User: A helix lysine that draws two aspartates from the same antibody loop is the standout residue of this site. The target is the divalent-cation tolerance protein CutA from Betaproteobacteria, and the starting binder is an antibody Fv. What makes a design better here?
Target sequence: MNPILIITNMPDKMRALTLAEKLISKRLAACVNVQAECTSVYRWQDKIETTREVPIFIKTLAQHYIQVEKAIKAAHPDELPEIITVPISGGLPAYLRWIADETLILDKK
Starting Fv, heavy chain (HC) and light chain (LC): VH: QVQLQETGGGLVQPGASMKLSCKASGFTFMTYFIYWVRQRPGQGLEWVAWIDMDSGKKDYNDKVKGRATITRDTSSNTAYLQMSSLTSEDTAVYYCARLQFLEFYWGQGTTVTVSS VL: DIVLTQTPLTLPVSPGQRATISCRASQSLYDDLFANLQWYQQKPGQPPKLLVYWGDNLKSGVPARFSGSGSGTDFTLTIHPVEPEDFATYFCQQRRDGLLTFGGGTKLEIK

A model of the two together, with the target as the first chain:
Amino acid sequence: MNPILIITNMPDKMRALTLAEKLISKRLAACVNVQAECTSVYRWQDKIETTREVPIFIKTLAQHYIQVEKAIKAAHPDELPEIITVPISGGLPAYLRWIADETLILDKK
Amino acid sequence: QVQLQETGGGLVQPGASMKLSCKASGFTFMTYFIYWVRQRPGQGLEWVAWIDMDSGKKDYNDKVKGRATITRDTSSNTAYLQMSSLTSEDTAVYYCARLQFLEFYWGQGTTVTVSS
Amino acid sequence: DIVLTQTPLTLPVSPGQRATISCRASQSLYDDLFANLQWYQQKPGQPPKLLVYWGDNLKSGVPARFSGSGSGTDFTLTIHPVEPEDFATYFCQQRRDGLLTFGGGTKLEIK
Repeated sequence: MNPILIITNMPDKMRALTLAEKLISKRLAACVNVQAECTSVYRWQDKIETTREVPIFIKTLAQHYIQVEKAIKAAHPDELPEIITVPISGGLPAYLRWIADETLILDKK
Repeated sequence: QVQLQETGGGLVQPGASMKLSCKASGFTFMTYFIYWVRQRPGQGLEWVAWIDMDSGKKDYNDKVKGRATITRDTSSNTAYLQMSSLTSEDTAVYYCARLQFLEFYWGQGTTVTVSS
Repeated sequence: DIVLTQTPLTLPVSPGQRATISCRASQSLYDDLFANLQWYQQKPGQPPKLLVYWGDNLKSGVPARFSGSGSGTDFTLTIHPVEPEDFATYFCQQRRDGLLTFGGGTKLEIK
């Protein structure tokens, strides 16, 4: 079991919630935390940009990363969406088991 | 138990204004989008306006822009829809609905009839 | 904007028969993981009730005689066998681009 936290920023809360709903319903994530809007400051094409974004924290297993990445890219308007992973090195054992249980994709083929 | 209740419908004259209310019970509005959706007699459903109860961000159907105002009162868990310059085309059942996980949870609706 | 066109407008059927309702979108509603289309049932004097989400997922508590299918631009709601309580109006609805749109509805009537 390799729990990870995937972090991405959506352009608005509606898109963030829609992505969260898709991930939960397909068992690609156990929990998605949709954060308060933040201000992002970064350099893009040699200019300092400031934008408003909605960060989301996606709790899942490493084996689901590729499909979660596909879902984020399909939902995101930007050509280079921020998508990073953080290994979850520990936590409450029952909570980590819950992540694994809720992302268990039962094959119905 | 989550419930939405619309009030403020009734008979109004052409050119008048109306204010509809949508009160939630059994949950806080702070985490949801509230939509106003109307259904004209014998017609389908048509989105009118939405508001994010947390941030206050909002949008309107182009058909009502300029004469509609959606607001919220977070202390009373209530969303409001004001419309002015009403015509017979505004005669409809007006529903409020909250968007939560894949689906809308609908109130019972309030009927607005615009006639002279 | 994405336009949803439902056919037929009125569908007469007898109880026990199969009813097939179509919804065509002006643009594809499919992404790599989901068909972004929902089906609702509405009875007179009542608000709409969700039946099927994302093309083919049956909402918990909805009878198995309802099913959704399709992808891309063409979607179908099937009811088999039709029961007396199923006579109602059915709407498709989409939310792909953040815009909310509904189809015009199909009235399922006793033949």

Advisor: That lysine is Lys13 of the target, and it forms salt bridges with HC Asp52 and HC Asp54. Beside it, target Met14 and Leu17 lie against HC Phe33. HC Phe101 and Leu102 cover the stretch around target Glu21, while the LC meets Lys22, Lys26 and Ala71. Numbering is sequential along each chain. All structures and binding labels here are computed; none comes from an experiment.

User: Start with that lysine. What does HC Asp54→Tyr in CDR-H2 do?

Advisor: This variant is a poorer predicted binder, so the starting design stays the reference. Asp54 pairs its negative charge with target Lys13. The model doesn't place Tyr54 with confidence, and tyrosine is neutral, so the likely cost is one of the lysine's two charge partners.

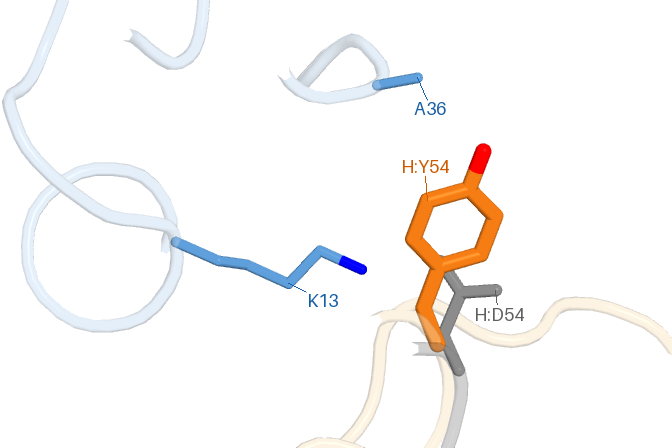
HC Asp54→Tyr beside target Lys13 and Ala36, with the old side chain in gray, the new one in orange and the target's residues in blue. Only one of the repeated predictions is pictured each time, with dashes for its possible hydrogen bonds; the text follows the consensus of the predictions, so the two can differ.

User: Now the light chain: LC Phe34→Met in CDR-L1, next to target Lys22 and Lys26?

Advisor: Predicted binding is stronger, and Met34 is carried into the new reference. Both side chains rest on the same two lysines, so the contacts don't explain the gain. What they do show is that a flexible, nonpolar methionine can take over this spot from an aromatic ring.

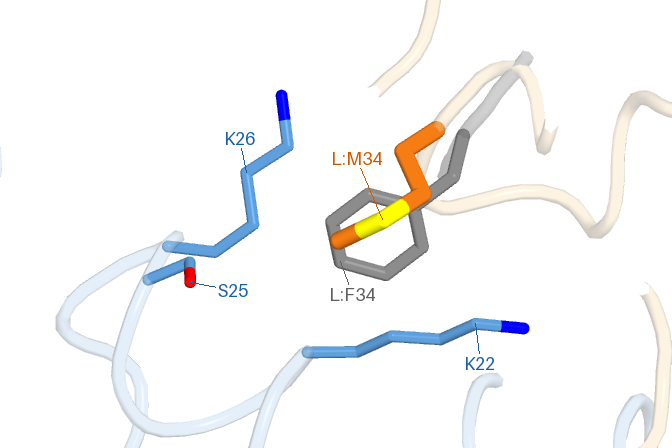
LC Phe34→Met near target Lys22, Ser25 and Lys26.

User: Back in CDR-H2, what about the other aspartate, with HC Asp52→Trp?

Advisor: That change is expected to give a much weaker binder, and it is dropped. Asp52 holds a salt bridge to target Lys13 in the reference. Tryptophan is neutral and far bulkier, and its position in the model is uncertain. Losing the negative charge probably hurts, though the added size may matter too.

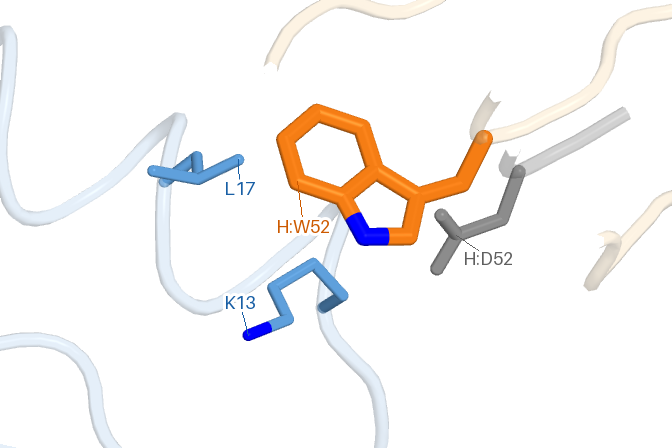
HC Asp52→Trp near target Lys13 and Leu17.

User: In CDR-L3, LC Arg96→Asp reverses a charge. How does it fare?

Advisor: Hardly any difference is predicted, so the reference keeps Arg96. The arginine has only a marginal contact with target Ala74, and Asp96 has no lasting one. Elsewhere, HC Thr31 comes to rest on target Lys13, while LC Asp97 ends up near target Asp12, which carries the same charge. A side chain this lightly engaged probably has little to lose.

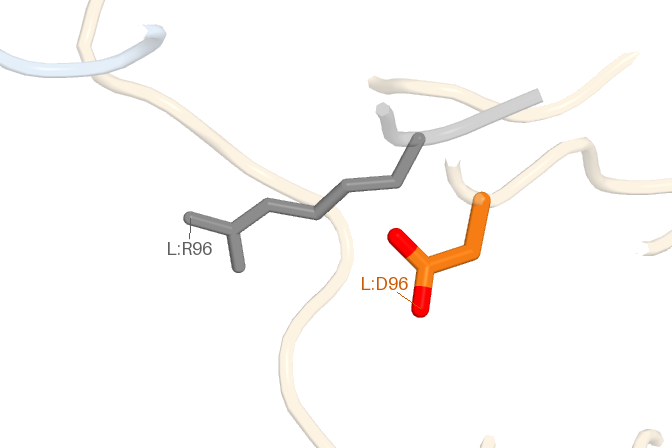
LC Arg96→Asp, with the old binder laid onto the new pose and no target residue close enough to be drawn.

User: Its neighbor does more. What happens with LC Arg95→Thr?

Advisor: The variant is predicted to bind about as well as the reference, and Arg95 stays. Arg95 hydrogen-bonds to target Thr18 and forms a salt bridge with target Glu21; the shorter, neutral Thr95 keeps neither. HC Phe101 gains contact with target Leu17, which may offset part of the loss. Not every visible polar contact carries much weight in the prediction.

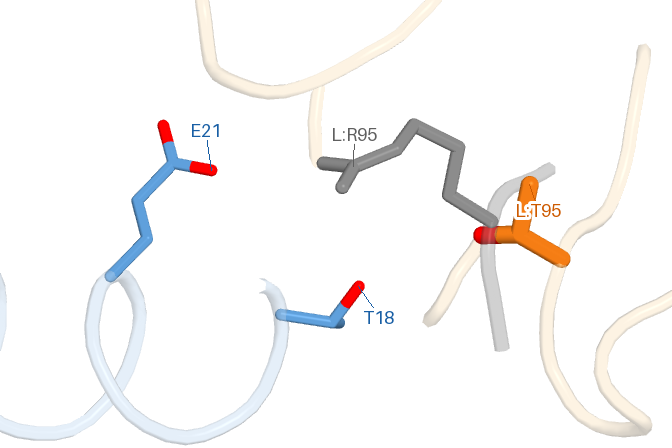
LC Arg95→Thr near target Thr18 and Glu21.

User: Further along CDR-L3, LC Gly98→Ala adds a single methyl group. Does that register?

Advisor: Not noticeably: predicted binding is level with the reference, which keeps Gly98. The glycine just grazes target Met14 and Thr18, whereas Ala98 sits against Met14. One small nonpolar contact is apparently too little to shift the result.

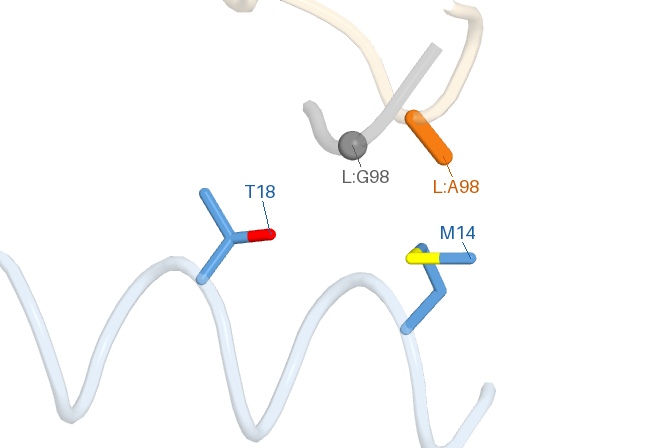
LC Gly98→Ala near target Met14 and Thr18.

User: HC Phe33 in CDR-H1 covers target Lys13, Met14 and Leu17. What if it becomes leucine, HC Phe33→Leu?

Advisor: It is a poorer predicted binder, and Phe33 remains. Leu33 still touches Lys13 and Met14 but no longer reaches Leu17. HC Lys57 gains a hydrogen bond to the backbone of target Pro11, without rescuing the variant. Leucine is smaller and has no aromatic ring, which probably leaves this patch less well covered.

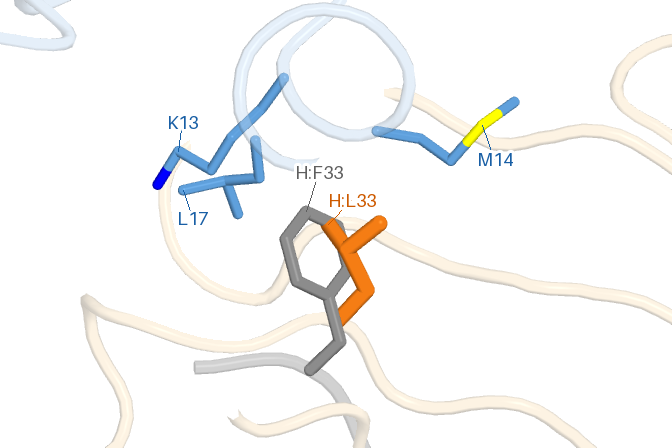
HC Phe33→Leu near target Lys13, Met14 and Leu17.

User: In CDR-L1, LC Asp32 makes only slight contact with target Gln67. What does LC Asp32→Tyr change?

Advisor: Predicted binding is far stronger, and Tyr32 joins the reference alongside Met34. The new side chain lies across target Gln67, Lys70 and Ala71, and HC Leu102 also picks up contacts with target Thr18 and Lys22. A plausible reason is that tyrosine offers a broad aromatic surface where the small aspartate offers little.

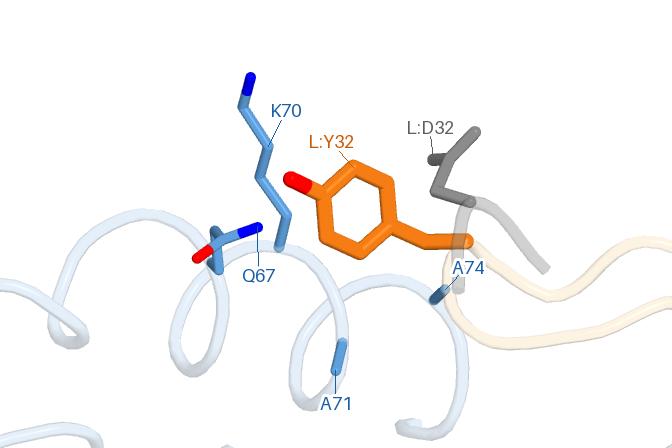
LC Asp32→Tyr near target Gln67, Lys70, Ala71 and Ala74.

User: Would a still larger ring do at the same place, with LC Tyr32→Trp?

Advisor: The tryptophan variant is expected to be a much weaker binder, so Tyr32 stays. Trp32 touches the same three target residues, so its own contacts don't account for the drop. Around it, HC Leu102 loses target Lys22 and LC Leu33 loses target Ala71, while LC Trp54 gains Lys22. The bulkier side chain may disturb its neighbors, but that is only an inference.

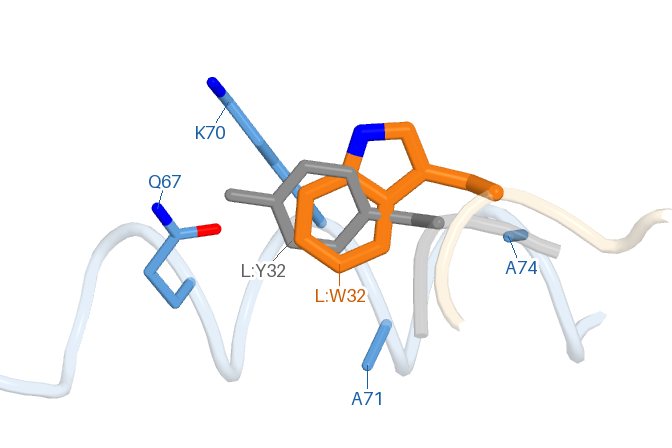
LC Tyr32→Trp near target Gln67, Lys70, Ala71 and Ala74.

User: Return to LC position 98, now with proline: LC Gly98→Pro?

Advisor: This is a better predicted binder, and Pro98 enters the reference with Met34 and Tyr32. Gly98 has only a faint contact with target Met14; Pro98 sits against target Arg15 instead. LC Tyr32 shifts its packing toward target Ala74 and away from Gln67 and Ala71, and LC Leu33 reaches target Leu23. Proline is larger and stiffer than glycine, which may help, whereas alanine's methyl group alone makes no clear difference.

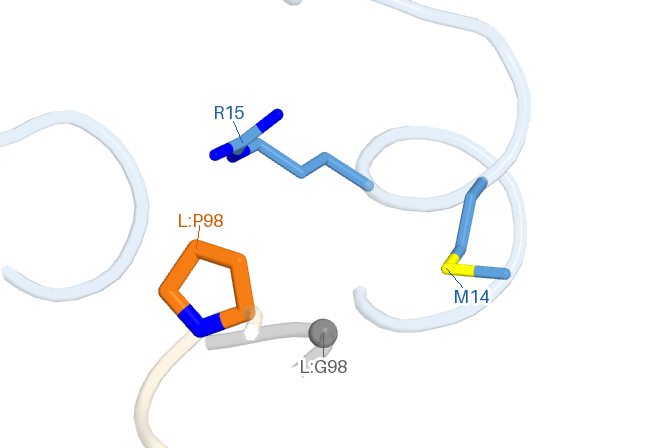
LC Gly98→Pro near target Met14 and Arg15.

User: In CDR-H3, HC Leu102 meets target Thr18, Glu21 and Lys22. How does HC Leu102→Tyr do?

Advisor: Predicted binding is weaker, and Leu102 is kept. The leucine touches all three residues, and its backbone hydrogen-bonds to Glu21; Tyr102 holds none of this steadily. HC Phe33 gains Lys13, but LC Leu33 loses Leu23, and LC Tyr32 trades Ala74 for Gln67 and Ala71. The larger, more polar tyrosine probably doesn't fit the space leucine fills.

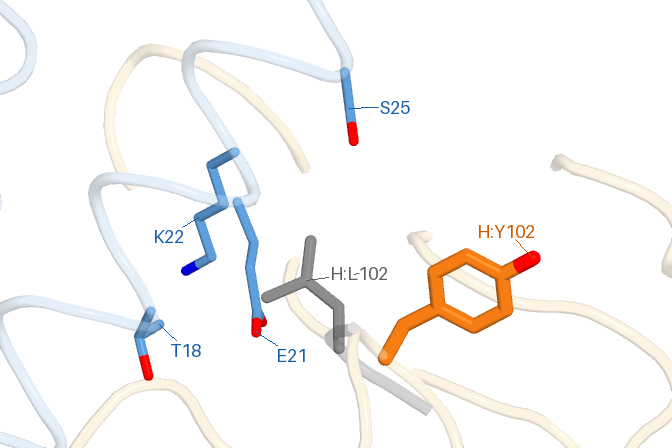
HC Leu102→Tyr near target Thr18, Glu21, Lys22 and Ser25.

User: What if LC position 32 carries a positive charge, as in LC Tyr32→Arg?

Advisor: A much weaker binder is expected, and the reference is unchanged. Tyr32 makes a backbone hydrogen bond to target Gln67 and lies against Lys70 and Ala74. Arg32 keeps only Lys70, whose charge matches its own, while HC Phe33 gains Lys13. Repulsion between the two positive charges is a likely part of the cost.

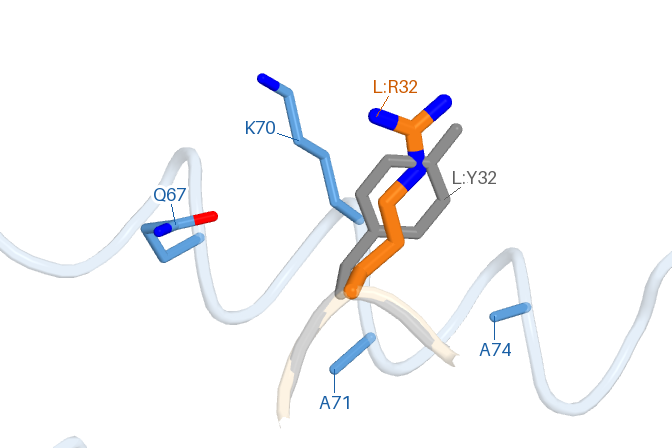
LC Tyr32→Arg near target Gln67, Lys70, Ala71 and Ala74.

User: HC Phe101 in CDR-H3 lies against target Glu21. What does HC Phe101→Val do?

Advisor: The valine variant is a poorer predicted binder, and Phe101 stays. Val101 gains a backbone hydrogen bond to Glu21 but gives up the side-chain packing there. LC Tyr32 swaps Ala74 for Gln67 and Ala71, and LC Leu33 loses Leu23. Valine is smaller and lacks the ring, so it probably covers less of the surface.

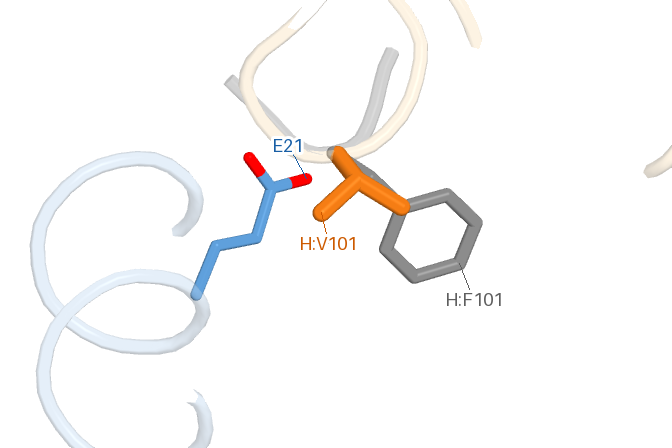
HC Phe101→Val near target Glu21.

User: Asp54 again, this time cut back to a methyl group: HC Asp54→Ala?

Advisor: It, too, is expected to be a weaker binder, so Asp54 remains. The salt bridge to target Lys13 gives way to a faint contact. HC Phe33 gains Lys13, and LC Leu33 loses Leu23. Alanine is small and tyrosine large, yet both do worse here, which points to the missing negative charge rather than size.

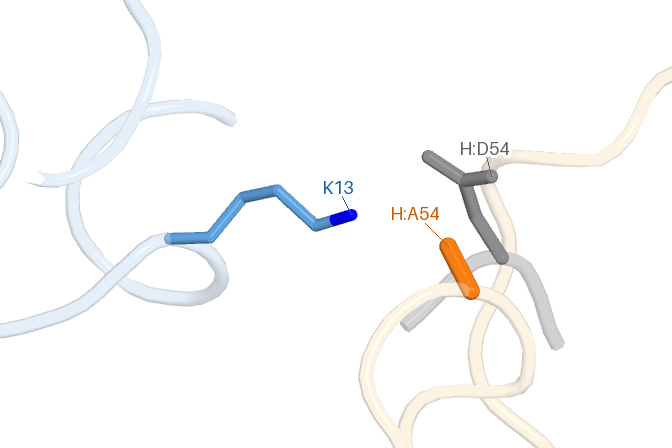
HC Asp54→Ala near target Lys13.

User: HC Tyr35 in CDR-H1 touches target Met14. And HC Tyr35→Pro?

Advisor: That variant is a poorer predicted binder, and Tyr35 is retained. Pro35 has no lasting target contact, so Met14 loses an aromatic neighbor. Changes spread further: HC Leu102 loses Thr18, LC Leu33 loses Leu23, and LC Tyr32 trades Ala74 for Gln67 and Ala71, while HC Phe33 gains Lys13. Proline's rigidity may also disturb the loop.

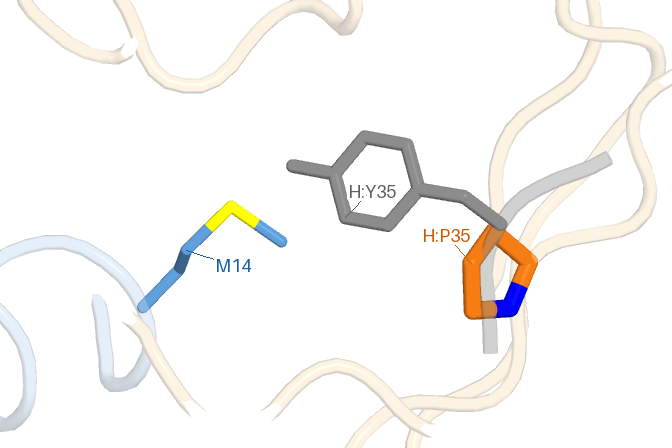
HC Tyr35→Pro near target Met14.

User: At HC position 33, what if the ring stays and gains a hydroxyl, HC Phe33→Tyr?

Advisor: Predicted binding is essentially unchanged, and the reference keeps Phe33. Tyr33 stays on target Met14 and adds a hydrogen bond to that residue's backbone, but loses Leu17. Gain and loss may roughly cancel. Since leucine does worse here, the aromatic ring seems to be the feature to keep.

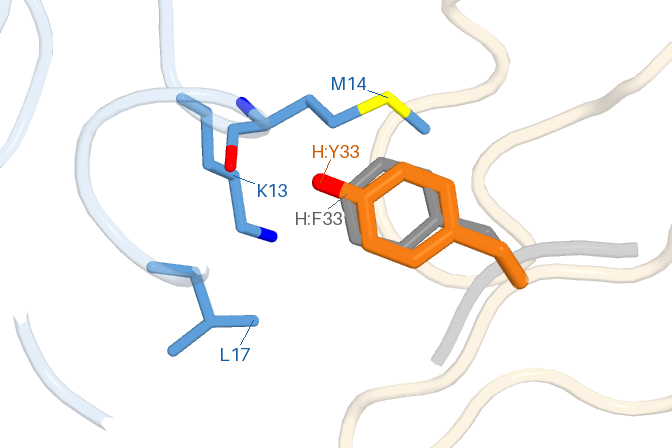
HC Phe33→Tyr near target Lys13, Met14 and Leu17.

User: And HC Phe101→Thr, a small polar side chain against target Glu21?

Advisor: This change makes a far poorer predicted binder, and it is not adopted. Thr101 scarcely meets Glu21, though HC Phe33 gains Lys13. Threonine lacks phenylalanine's broad nonpolar surface, which is probably what position 101 needs.

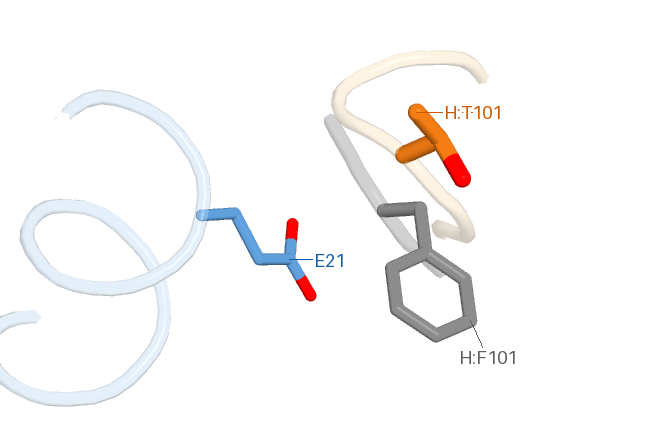
HC Phe101→Thr near target Glu21.

User: Which design stands at the end, and what does this target want from a binder?

Advisor: The overall best is the reference carrying LC Phe34→Met, LC Asp32→Tyr and LC Gly98→Pro, and its predicted binding is far stronger than the starting design's.
Final Fv: VH: QVQLQETGGGLVQPGASMKLSCKASGFTFMTYFIYWVRQRPGQGLEWVAWIDMDSGKKDYNDKVKGRATITRDTSSNTAYLQMSSLTSEDTAVYYCARLQFLEFYWGQGTTVTVSS VL: DIVLTQTPLTLPVSPGQRATISCRASQSLYDYLMANLQWYQQKPGQPPKLLVYWGDNLKSGVPARFSGSGSGTDFTLTIHPVEPEDFATYFCQQRRDPLLTFGGGTKLEIK

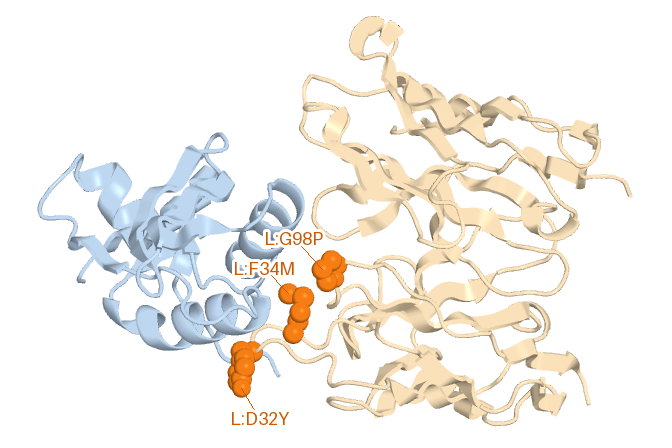
The whole final complex, with the target in pale blue, the binder in pale orange and the side chains that differ from the start as orange spheres.

User: And the general lessons?

Advisor: For target Lys13, the predictions favor negative charge at HC 52 and 54; every neutral replacement tried there does worse. Around Met14 and Leu17, they favor an aromatic ring at HC 33, phenylalanine or tyrosine, and tyrosine over proline at HC 35. Near Glu21, HC 101 wants phenylalanine's large nonpolar surface, and HC 102 prefers leucine to tyrosine.

On the light chain, position 32 matters most: tyrosine suits the Gln67, Lys70 and Ala74 surface, while aspartate, tryptophan and arginine all fare much worse. Methionine is favored at LC 34 and proline at LC 98, though the contacts give only partial reasons. LC 95 and 96 tolerate the changes tried. What to avoid is losing the acids facing Lys13, shrinking the HC 101 side chain, or placing positive charge beside Lys70.